# Fitting an antibody to a basic and hydrophobic patch

This site on the phosphopantetheine-binding protein of Sphingobacterium sp. ML3W posed a mixed chemical problem. Its largely helical surface placed arginine and lysine beside exposed leucine, methionine and phenylalanine, so a binder had to cover greasy side chains without stranding the nearby charges. The structures and outcomes described here are predictions from a structural model, plausible but never measured.

Target sequence: MPDPDEGLLGTGTEYVGARNAVESLLVLIWEEVLGRSGIGIHDNFFDLGGNSLKAMELSLLVRKKIDAKIDLRKLFLHADIESLAAEIDHALWFGKADNVKTDDENKTYISV

Starting antibody Fv: VH: QVQLQQSGPDVVRPGVSVKISCKGSGYTFTDSAMHWVKQSHAKSLEWIGVIDPDDGVSKYNQKFKGKAAITVDKSSSTAYLELARLTSEDSAIYYCASSDEEMVPLYWGQGTSVTVSS VL: DIVLTQSPATLSVTPGDSVSLSCRASQTVVNFLHWYQQKSHESPRLLIKYATTLESGIPSRFSGSGSGTDFTLSINSVETEDFGMYFCQQIFAQPTTFGAGTKLELK

Co-folded model of the target and the binder:
């Protein structure tokens, strides 16, 4: 089956792939939540079929897999992977700066 | 303790613009999204849009794109709704509402009446 | 857009009556359905979040039920202060939408 680039189908948004480890993980999480492939970092979550239930599911997966809490306000208003990844990087950075941590308990984000 | 104080009523002619203000107090202004809602004479409520006061990013109901512009001034803890090229169909009461963490409008301003008369 | 249909449009009651107000969604909103009260010349007040959760400070005579497409706001033993308009709102899909309201009035 030829898959037209899903980033081009309904939005006109140019496909841009993940550029780092956090963006790569978010692509996988979004693919699982939305049941789609070919998700670019500029695609809008709600344009791709997101809703409040899927947004809560996404928030839970981000907490579980990345150990980061996202503000649903930011997802609602800044509804693309690039923006969400920046928020997560910021949260992980400030979490590490506040605590002298052991690697055993806190996931560190992975460079791509 | 949370209070949203809106600007007073406006009576205006068709074709002009109005700008409604909504000043928040009793909470950290940048911690809550601010919604704008239109209530027409038939008492129906329509969501206009929402803004994140932290960074000024807004989202609109498609119906109001080109009609409404939502902005904030963080230094004065004030949100604004500007309505362009008014017609009689824009006559309504306009509310601001600050939301909880999950984007539910929780605290509402007292409303601002806009009357467009020829 | 998700359409919320409220019924009845007007409900005339005597204080002490128990009543139920209906909100029906054109497609599922799961439990992302909120209820507001608006008294004459006042702004809306949030009563119920997520179909069933009573907001802090709201009297316990108010309750909500339902999920999916069919939702009910119940008032056990209406008091005179309860007269006014009642609106439902969904925040499941963008844009968020409101029902047209039910007017609760003195018989």
């Amino acid at each position: 089956m030829p898959d037209p680039d899903e980033g081009l189908l309904g939005t006109g948004t140019e496909y841009v792939g993940a550029r780092n480890a956090v963006e790569s993980l978010l692509v996988l999480i979004w693919e699982e939540v939305l049941g789609r492939s070919g998700i670019g970092i500029h695609d809008n979550f709600f344009d791709l079929g997101g809703n409040s239930l899927k947004a809560m599911e996404l928030s839970l997966l981000v907490r579980k897999k990345i150990d980061a809490k996202i503000d649903l306000r930011k997802l609602f208003l800044h509804a693309d992977i690039e923006s969400l990844a920046a928020e997560i990087d910021h949260a992980l950075w400030f979490g590490k700066a506040d605590n002298v941590k052991t690697d055993d308990e806190n996931k560190t984000y992975i460079s791509v | 303790q949370v209070q949203l104080q809106q600007s007073g009523p406006d009576v205006v002619r068709p074709g002009v613009s109005v700008k409604i203000s909504c000043k928040g107090s009793g909470y950290t202004f940048t911690d809550s999204a601010m919604h704008w809602v239109k209530q027409s004479h038939a008492k129906s409520l329509e969501w206009i849009g929402v803004i994140d006061p932290d960074d000024g990013v807004s989202k609109y109901n498609q119906k109001f794109k080109g009609k409404a512009a939502i902005t904030v001034d963080k230094s004065s803890s004030t949100a604004y709704l500007e309505l362009a090229r008014l017609t009689s169909e824009d006559s309504a009461i306009y509310y601001c509402a600050s939301s909880d963490e999950e984007m539910v409008p929780l605290y509402w301003g007292q409303g601002t009446s806009v009357t467009v008369s020829s | 857009d998700i359409v919320l249909t409220q019924s009845p449009a007007t409900l005339s009651v005597t204080p002490g009556d128990s009543v139920s107000l209906s909100c029906r969604a054109s497609q599922t909103v799961v439990n992302f359905l909120h209820w507001y009260q608006q008294k004459s010349h006042e702004s809306p007040r949030l009563l119920i979040k997520y179909a069933t959760t009573l907001e802090s400070g709201i009297p316990s005579r108010f309750s909500g039920s339902g999920s999916g497409t069919d939702f009910t706001l119940s008032i056990n033993s209406v008091e005179t202060e309860d007269f006014g308009m009642y609106f439902c709102q969904q925040i499941f899909a963008q844009p968020t939408t409101f029902g047209a309201g039910t007017k609760l009035e003195l018989k």

Numbering runs sequentially along each chain. At the start, the heavy chain faced target R73, K74, F76, L77 and H78, while the light chain faced target F46, N51, S52, L53 and M56. Each round mutated the template, meaning the best design so far.

## Round 1: heavy-chain S32G, A33D, D54W, K59L

The heavy-chain mutations were S to G at position 32, A to D at 33, D to W at 54 and K to L at 59. The serine had grazed target R73, the alanine had packed against it, the aspartate had paired with K74, and the lysine had brushed N44, F76 and L77.

The predicted effect on binding was strongly negative, and no reliable pose emerged. Losing a salt bridge may have contributed.

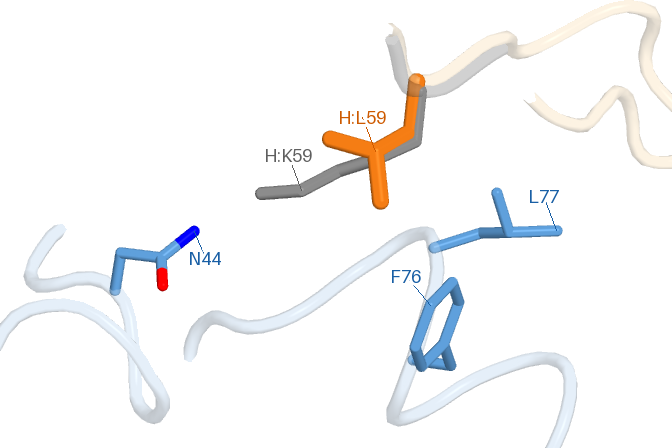
Heavy-chain K59L overlaid on the earlier pose, with the old side chain gray, the new one orange, and target N44, F76 and L77 blue. These views use one predicted model apiece and draw its polar contacts as dashes; some don't hold up in repeat predictions, and the text doesn't count them.

## Round 2: heavy-chain D31S; light-chain I91F

The heavy chain took D to S at position 31, and the light chain I to F at 91. The old residues had made backbone hydrogen bonds to target R73 and S52, respectively.

Placed in the template, the pair shifted predicted binding favorably and was carried forward. Both bonds survived, and the new ring packed against target F76. That aromatic contact was the likelier source of the gain, though neither mutation was tested alone.

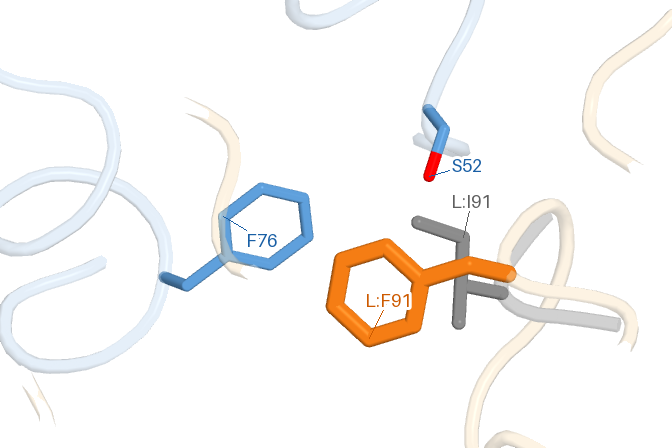
Light-chain I91F beside target S52 and F76.

## Round 3: heavy-chain D54P; light-chain V30L

The heavy chain took D to P at position 54, replacing a salt-bridge partner of target K74. The light chain took V to L at 30, where valine had grazed target L53.

These mutations were predicted to hinder binding severely, leaving no dependable pose. Proline removes the charge and restricts the backbone, either of which could have upset the loop.

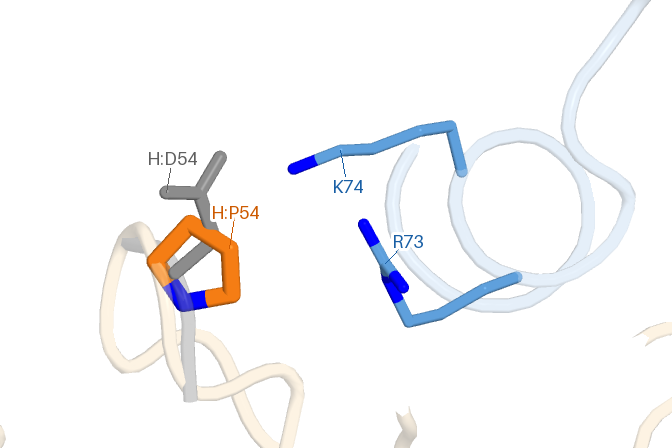
Heavy-chain D54P overlaid on the earlier pose, with target R73 and K74.

## Round 4: heavy-chain S31V, A33S, S58D; light-chain F92L

The heavy chain took S to V at position 31 and A to S at 33, both contacts of target R73, plus S to D at 58, near target L77. Light-chain F to L at 92 replaced a residue that had rested on target N51 and hydrogen-bonded to S52.

This left a much weaker predicted binder. Without a trustworthy pose, the cause remained unclear.

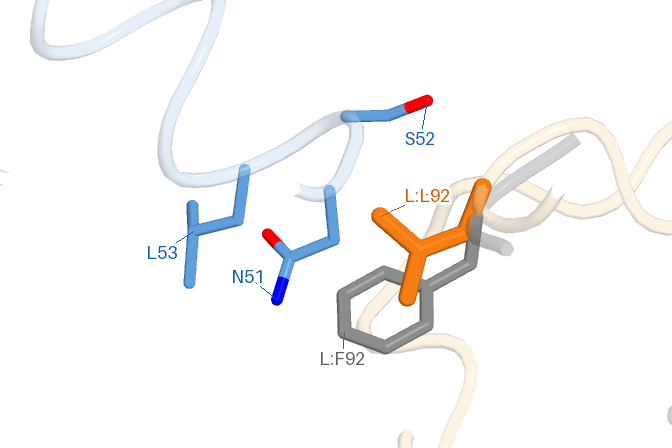
Light-chain F92L overlaid on the earlier pose, with target N51, S52 and L53.

## Round 5: heavy-chain S31D, S32Y, D54E, P105I

The heavy-chain mutations were S to D at position 31, S to Y at 32, D to E at 54 and P to I at 105. The first serine had hydrogen-bonded to target R73 and the second had grazed it. The aspartate had paired with target K74, while the proline had made no lasting contact.

The set rendered the modelled binder stickier and became the template, retaining light-chain F91. Heavy-chain E54 kept the salt bridge, while heavy-chain D31 and Y32 only brushed target R73 and heavy-chain D52 stopped packing against it. The unmutated heavy-chain E101 now lay against target D71 and formed backbone-to-backbone hydrogen bonds with L72 and R73. The third heavy-chain loop had probably settled more favorably, an indirect effect that no single mutation could claim.

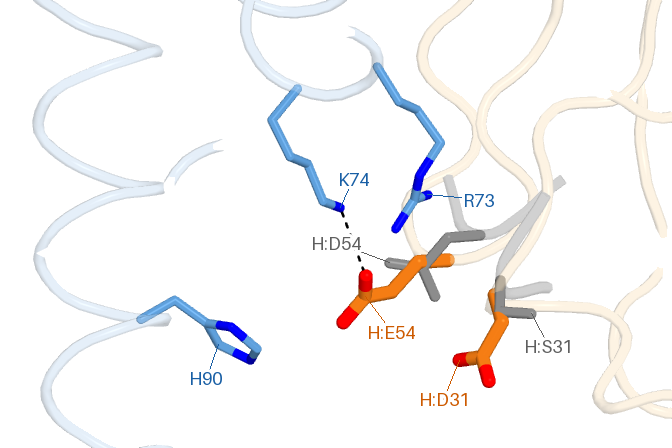
Heavy-chain D54E and S31D with target R73, K74 and H90.

## Round 6: heavy-chain S58F; light-chain Y50R

The heavy chain took S to F at position 58, and the light chain Y to R at 50. The serine had skimmed target L77, and the tyrosine had covered M56.

The computed effect on binding was negative. The phenylalanine added little, the arginine found no steady partner, and heavy-chain E101 lost its hold on target D71 and R73. A charged group was presumably a poor substitute for a ring against methionine.

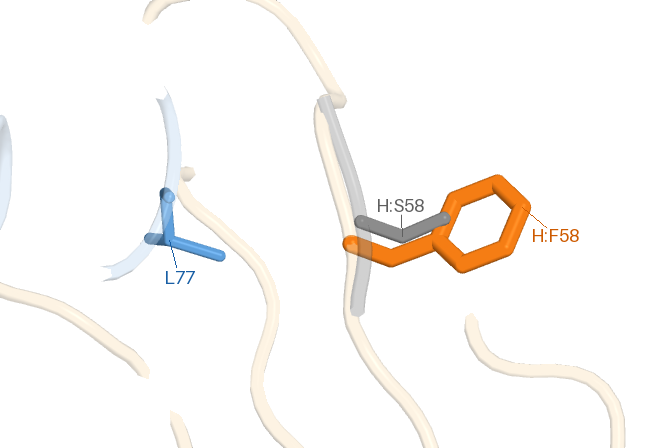
Heavy-chain S58F beside target L77.

## Round 7: heavy-chain A33W; light-chain F32D, E55A, F91A

The heavy chain took A to W at position 33, against target R73. The light chain took F to D at 32, E to A at 55 and F to A at 91. Its first phenylalanine had covered target S52, L53 and M56, the second had met S52 and F76, and the glutamate had lacked a stable contact.

Together they shifted predicted binding very unfavorably, with no credible pose. Stripping two rings from the hydrophobic patch was a likely cause, as was crowding by tryptophan.

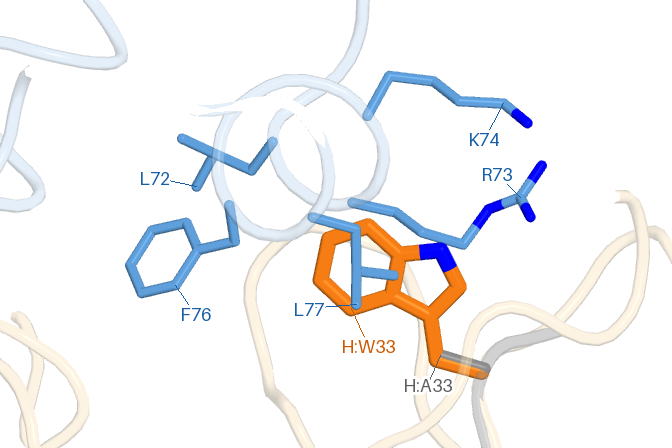
Heavy-chain A33W overlaid on the earlier pose, with target L72, R73, K74, F76 and L77.

## Round 8: heavy-chain D31S, D52E, S58Y; light-chain F92R

The heavy chain took D to S at position 31, D to E at 52 and S to Y at 58, and the light chain F to R at 92. Heavy-chain D52 had bridged target R73 and K74, the other two heavy-chain residues had been peripheral, and the phenylalanine had held target N51 and S52.

The combination was expected to hinder binding greatly, and its placement was uncertain. Glutamate may have overreached, or arginine may have suited the ring's site poorly.

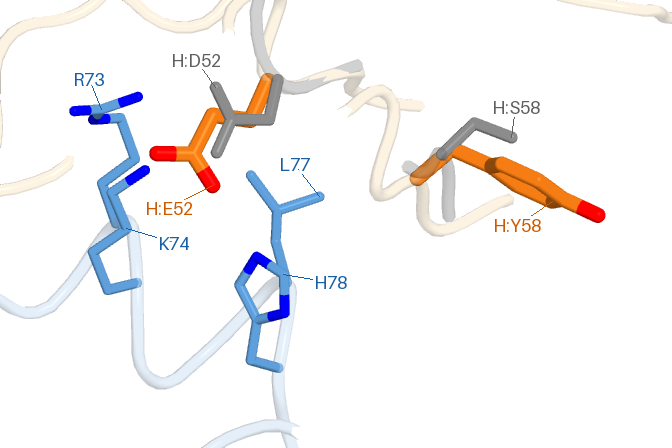
Heavy-chain S58Y and D52E overlaid on the earlier pose, with target R73, K74, L77 and H78.

## Round 9: heavy-chain D52W, E101K; light-chain F32S, F92Q

Heavy-chain D to W at position 52 and E to K at 101 replaced acids that had engaged target D71 through K74. Light-chain F to S at 32 and F to Q at 92 replaced the rings around target S52.

The result was a far weaker predicted binder in a different pose. The tryptophan met target H90 and F94, while the serine and glutamine reached target R19 and A21. Both halves of the original interface had apparently given way.

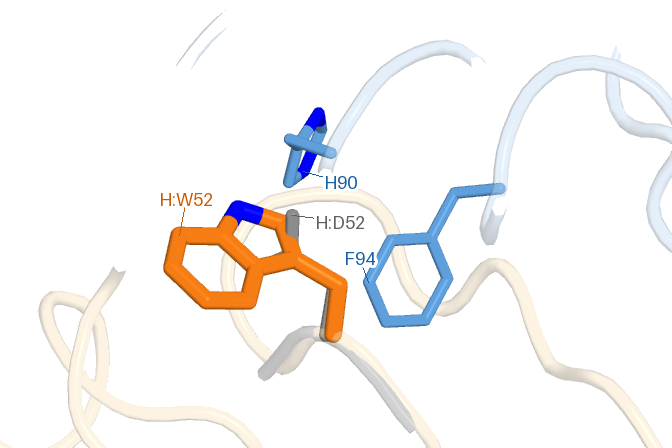
Heavy-chain D52W with target H90 and F94, the old binder overlaid on the new pose.

## Round 10: heavy-chain E101M, E102M; light-chain F91Y, Q94R

The heavy chain took E to M at positions 101 and 102, which had lain along target D71 to R73. The light chain took F to Y at 91 and Q to R at 94, both previously against target F76.

These rendered the modelled binder much less sticky. The methionines found packing, including target D71, M56 and L72, but both light-chain positions lost target F76, and a backbone bond to L72 disappeared. The added hydrophobic contact seemingly could not repay those losses.

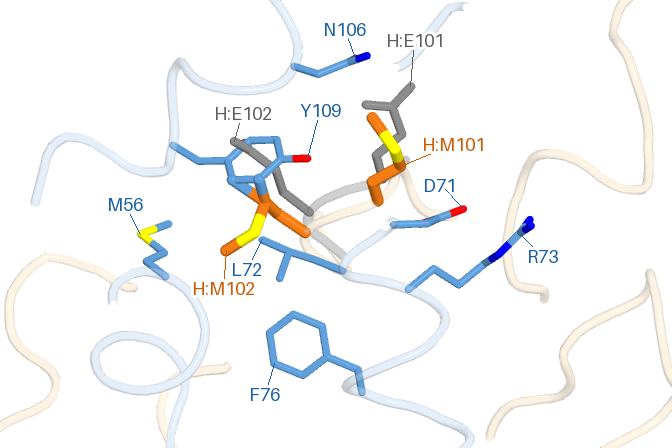
Heavy-chain E101M and E102M near target M56, D71, L72, R73 and N106, the old binder overlaid on the new pose.

## Round 11: heavy-chain D31N, Y32L, D52T, E54D

The heavy-chain mutations were D to N at position 31, Y to L at 32, D to T at 52 and E to D at 54. The first two residues had grazed target R73, the third had paired with R73 and K74, and the last with K74.

The predicted effect was strongly negative. Threonine packed against target K74 and L77 but could not replace the salt bridges, and heavy-chain A33 lost its packing on target R73. Since the new aspartate still paired with K74, the missing charge at heavy-chain position 52 was the leading suspect.

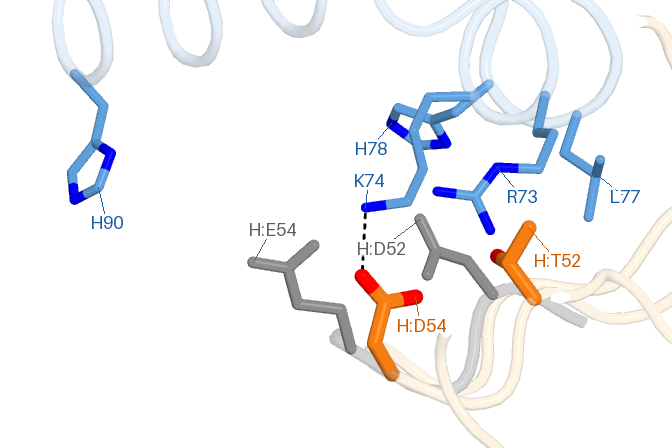
Heavy-chain D52T and E54D with target R73, K74, L77, H78 and H90.

## Round 12: heavy-chain D31N, D52Y, D55R; light-chain F32Y

The heavy chain took D to N at position 31, D to Y at 52 and D to R at 55. These acids had respectively grazed target R73, bridged R73 and K74, and hydrogen-bonded to H78 near E87. Light-chain F to Y at 32 altered the ring over target L53 and M56.

The set was predicted to hinder binding badly and gave no settled pose. Any relief of repulsion from target E87 was probably outweighed by losing acids around the basic pair.

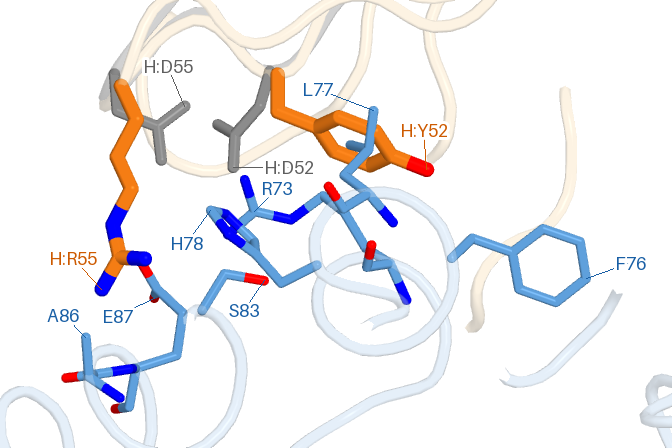
Heavy-chain D52Y and D55R overlaid on the earlier pose, near target R73, L77, H78 and E87.

## Round 13: heavy-chain A33L, I51L, D52Q, D55N

The heavy-chain mutations were A to L at position 33, I to L at 51, D to Q at 52 and D to N at 55. The alanine had met target R73, the isoleucine had skimmed L77, and the acids had engaged R73, K74 and H78.

They left a much weaker computed binder that could not be placed reliably. Amides cannot form salt bridges, which may explain part of the loss.

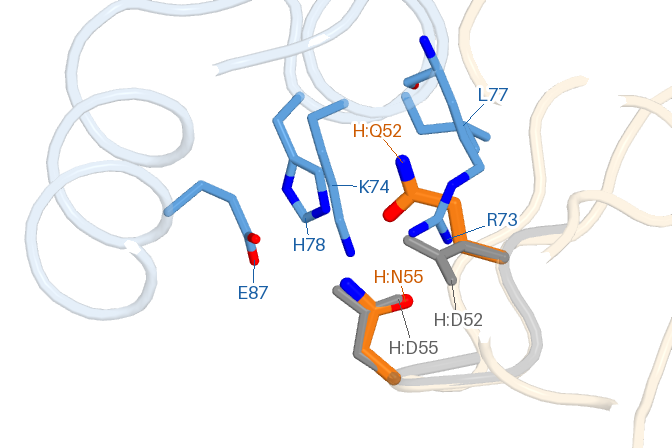
Heavy-chain D52Q and D55N overlaid on the earlier pose, with target R73, K74, L77, H78 and E87.

## Round 14: heavy-chain V50Y, M103E

The heavy chain took V to Y at position 50 and M to E at 103. The valine had brushed target L77, while the methionine had nestled among L72, R73 and F76.

The pair made the binder far less sticky in the prediction, with no convincing pose. Despite the nearby arginine, glutamate probably fitted this hydrophobic niche poorly, though tyrosine's bulk could also have mattered.

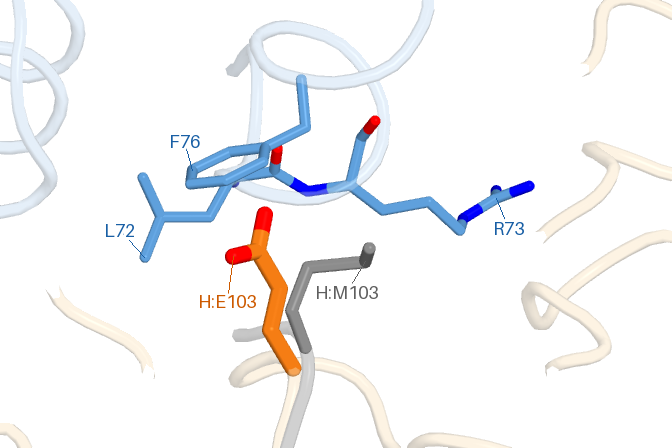
Heavy-chain M103E overlaid on the earlier pose, with target L72, R73 and F76.

## Round 15: heavy-chain A33V; light-chain F92L

The heavy chain took A to V at position 33, against target R73, and the light chain F to L at 92, against target N51 and S52.

The modelled effect on binding was sharply negative, and the pose shifted. Leucine preserved the hydrogen bonds to target S52, but valine only grazed R73, and heavy-chain D52 lost its salt bridge to that arginine. Even a small branched side chain may have been too much here.

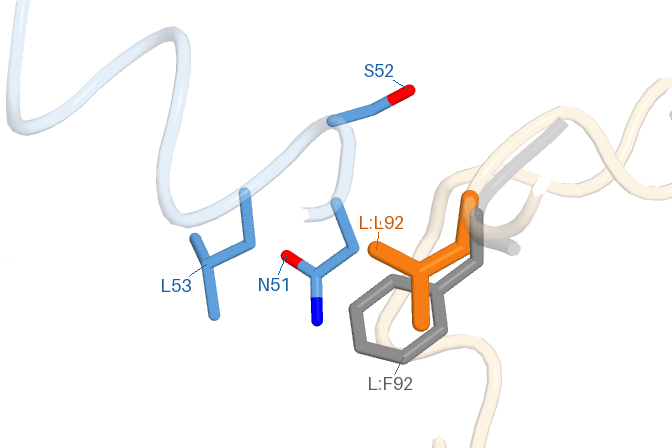
Light-chain F92L with target N51, S52 and L53, the old binder overlaid on the new pose.

## Round 16: heavy-chain V50H, K59R

The heavy chain took V to H at position 50 and K to R at 59. Both old residues had lightly touched target L77, the lysine also brushing N44, F46 and F76.

In the template, these shifted predicted binding unfavorably. Histidine packed against target L77, but heavy-chain V57 lost that contact and heavy-chain A33 traded target R73 for L77. The new packing seemed to come at its neighbors' expense.

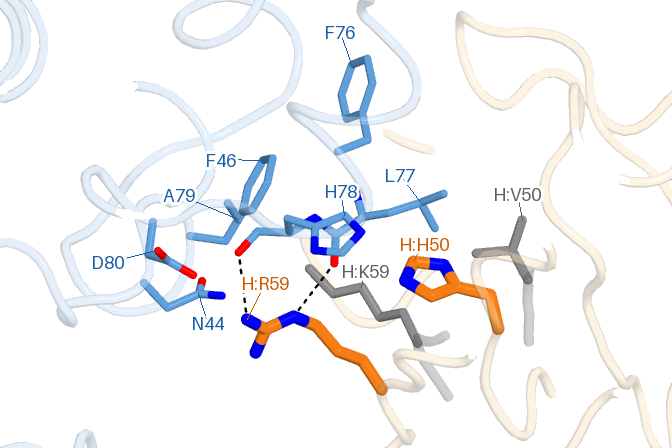
Heavy-chain K59R and V50H near target N44, F46, F76, L77 and H78.

## Round 17: heavy-chain D52G; light-chain F32L

The heavy chain took D to G at position 52, and the light chain F to L at 32. The aspartate had bridged target R73 and K74, and the ring had covered S52, L53 and M56.

The pair was predicted to hinder binding severely, and no reliable pose remained. Losing the carboxylate and shrinking the hydrophobic cover could each have contributed.

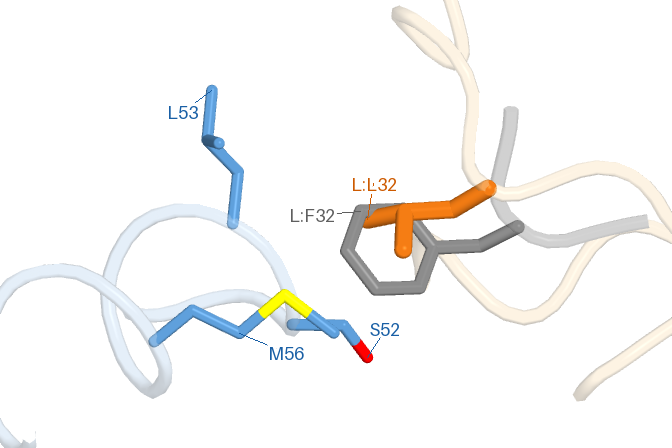
Light-chain F32L with target S52, L53 and M56.

## The final design and what the target wants

The best design came from round 5, with predicted binding far better than the start and a moderately confident interface. It carried light-chain F91 and heavy-chain Y32, E54 and I105, with heavy-chain position 31 back at aspartate.

Final sequence: VH: QVQLQQSGPDVVRPGVSVKISCKGSGYTFTDYAMHWVKQSHAKSLEWIGVIDPEDGVSKYNQKFKGKAAITVDKSSSTAYLELARLTSEDSAIYYCASSDEEMVILYWGQGTSVTVSS VL: DIVLTQSPATLSVTPGDSVSLSCRASQTVVNFLHWYQQKSHESPRLLIKYATTLESGIPSRFSGSGSGTDFTLSINSVETEDFGMYFCQQFFAQPTTFGAGTKLELK

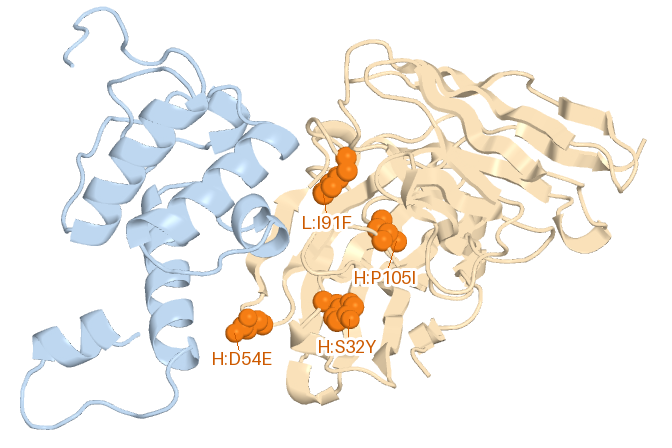
The final complex, with the target pale blue, the binder pale orange and side chains that differ from the start as orange spheres.

The predictions favored acids facing target R73 and K74: aspartate at heavy-chain position 52, supported by an acid at 54, with a small alanine at 33. They also favored heavy-chain M103 in the niche by target L72 and F76, and the backbone of heavy-chain E101 paired with target L72 and R73. On the light chain they favored aromatic rings at positions 32, 50, 91 and 92, which covered the hydrophobic surface and flanked target S52, with light-chain Q94 against target F46 and F76.

Because mutations always came in groups, these preferences remain inferences. The predictions argued most consistently against replacing heavy-chain D52, enlarging heavy-chain A33, or putting charged or small polar side chains where rings and methionine had covered the target.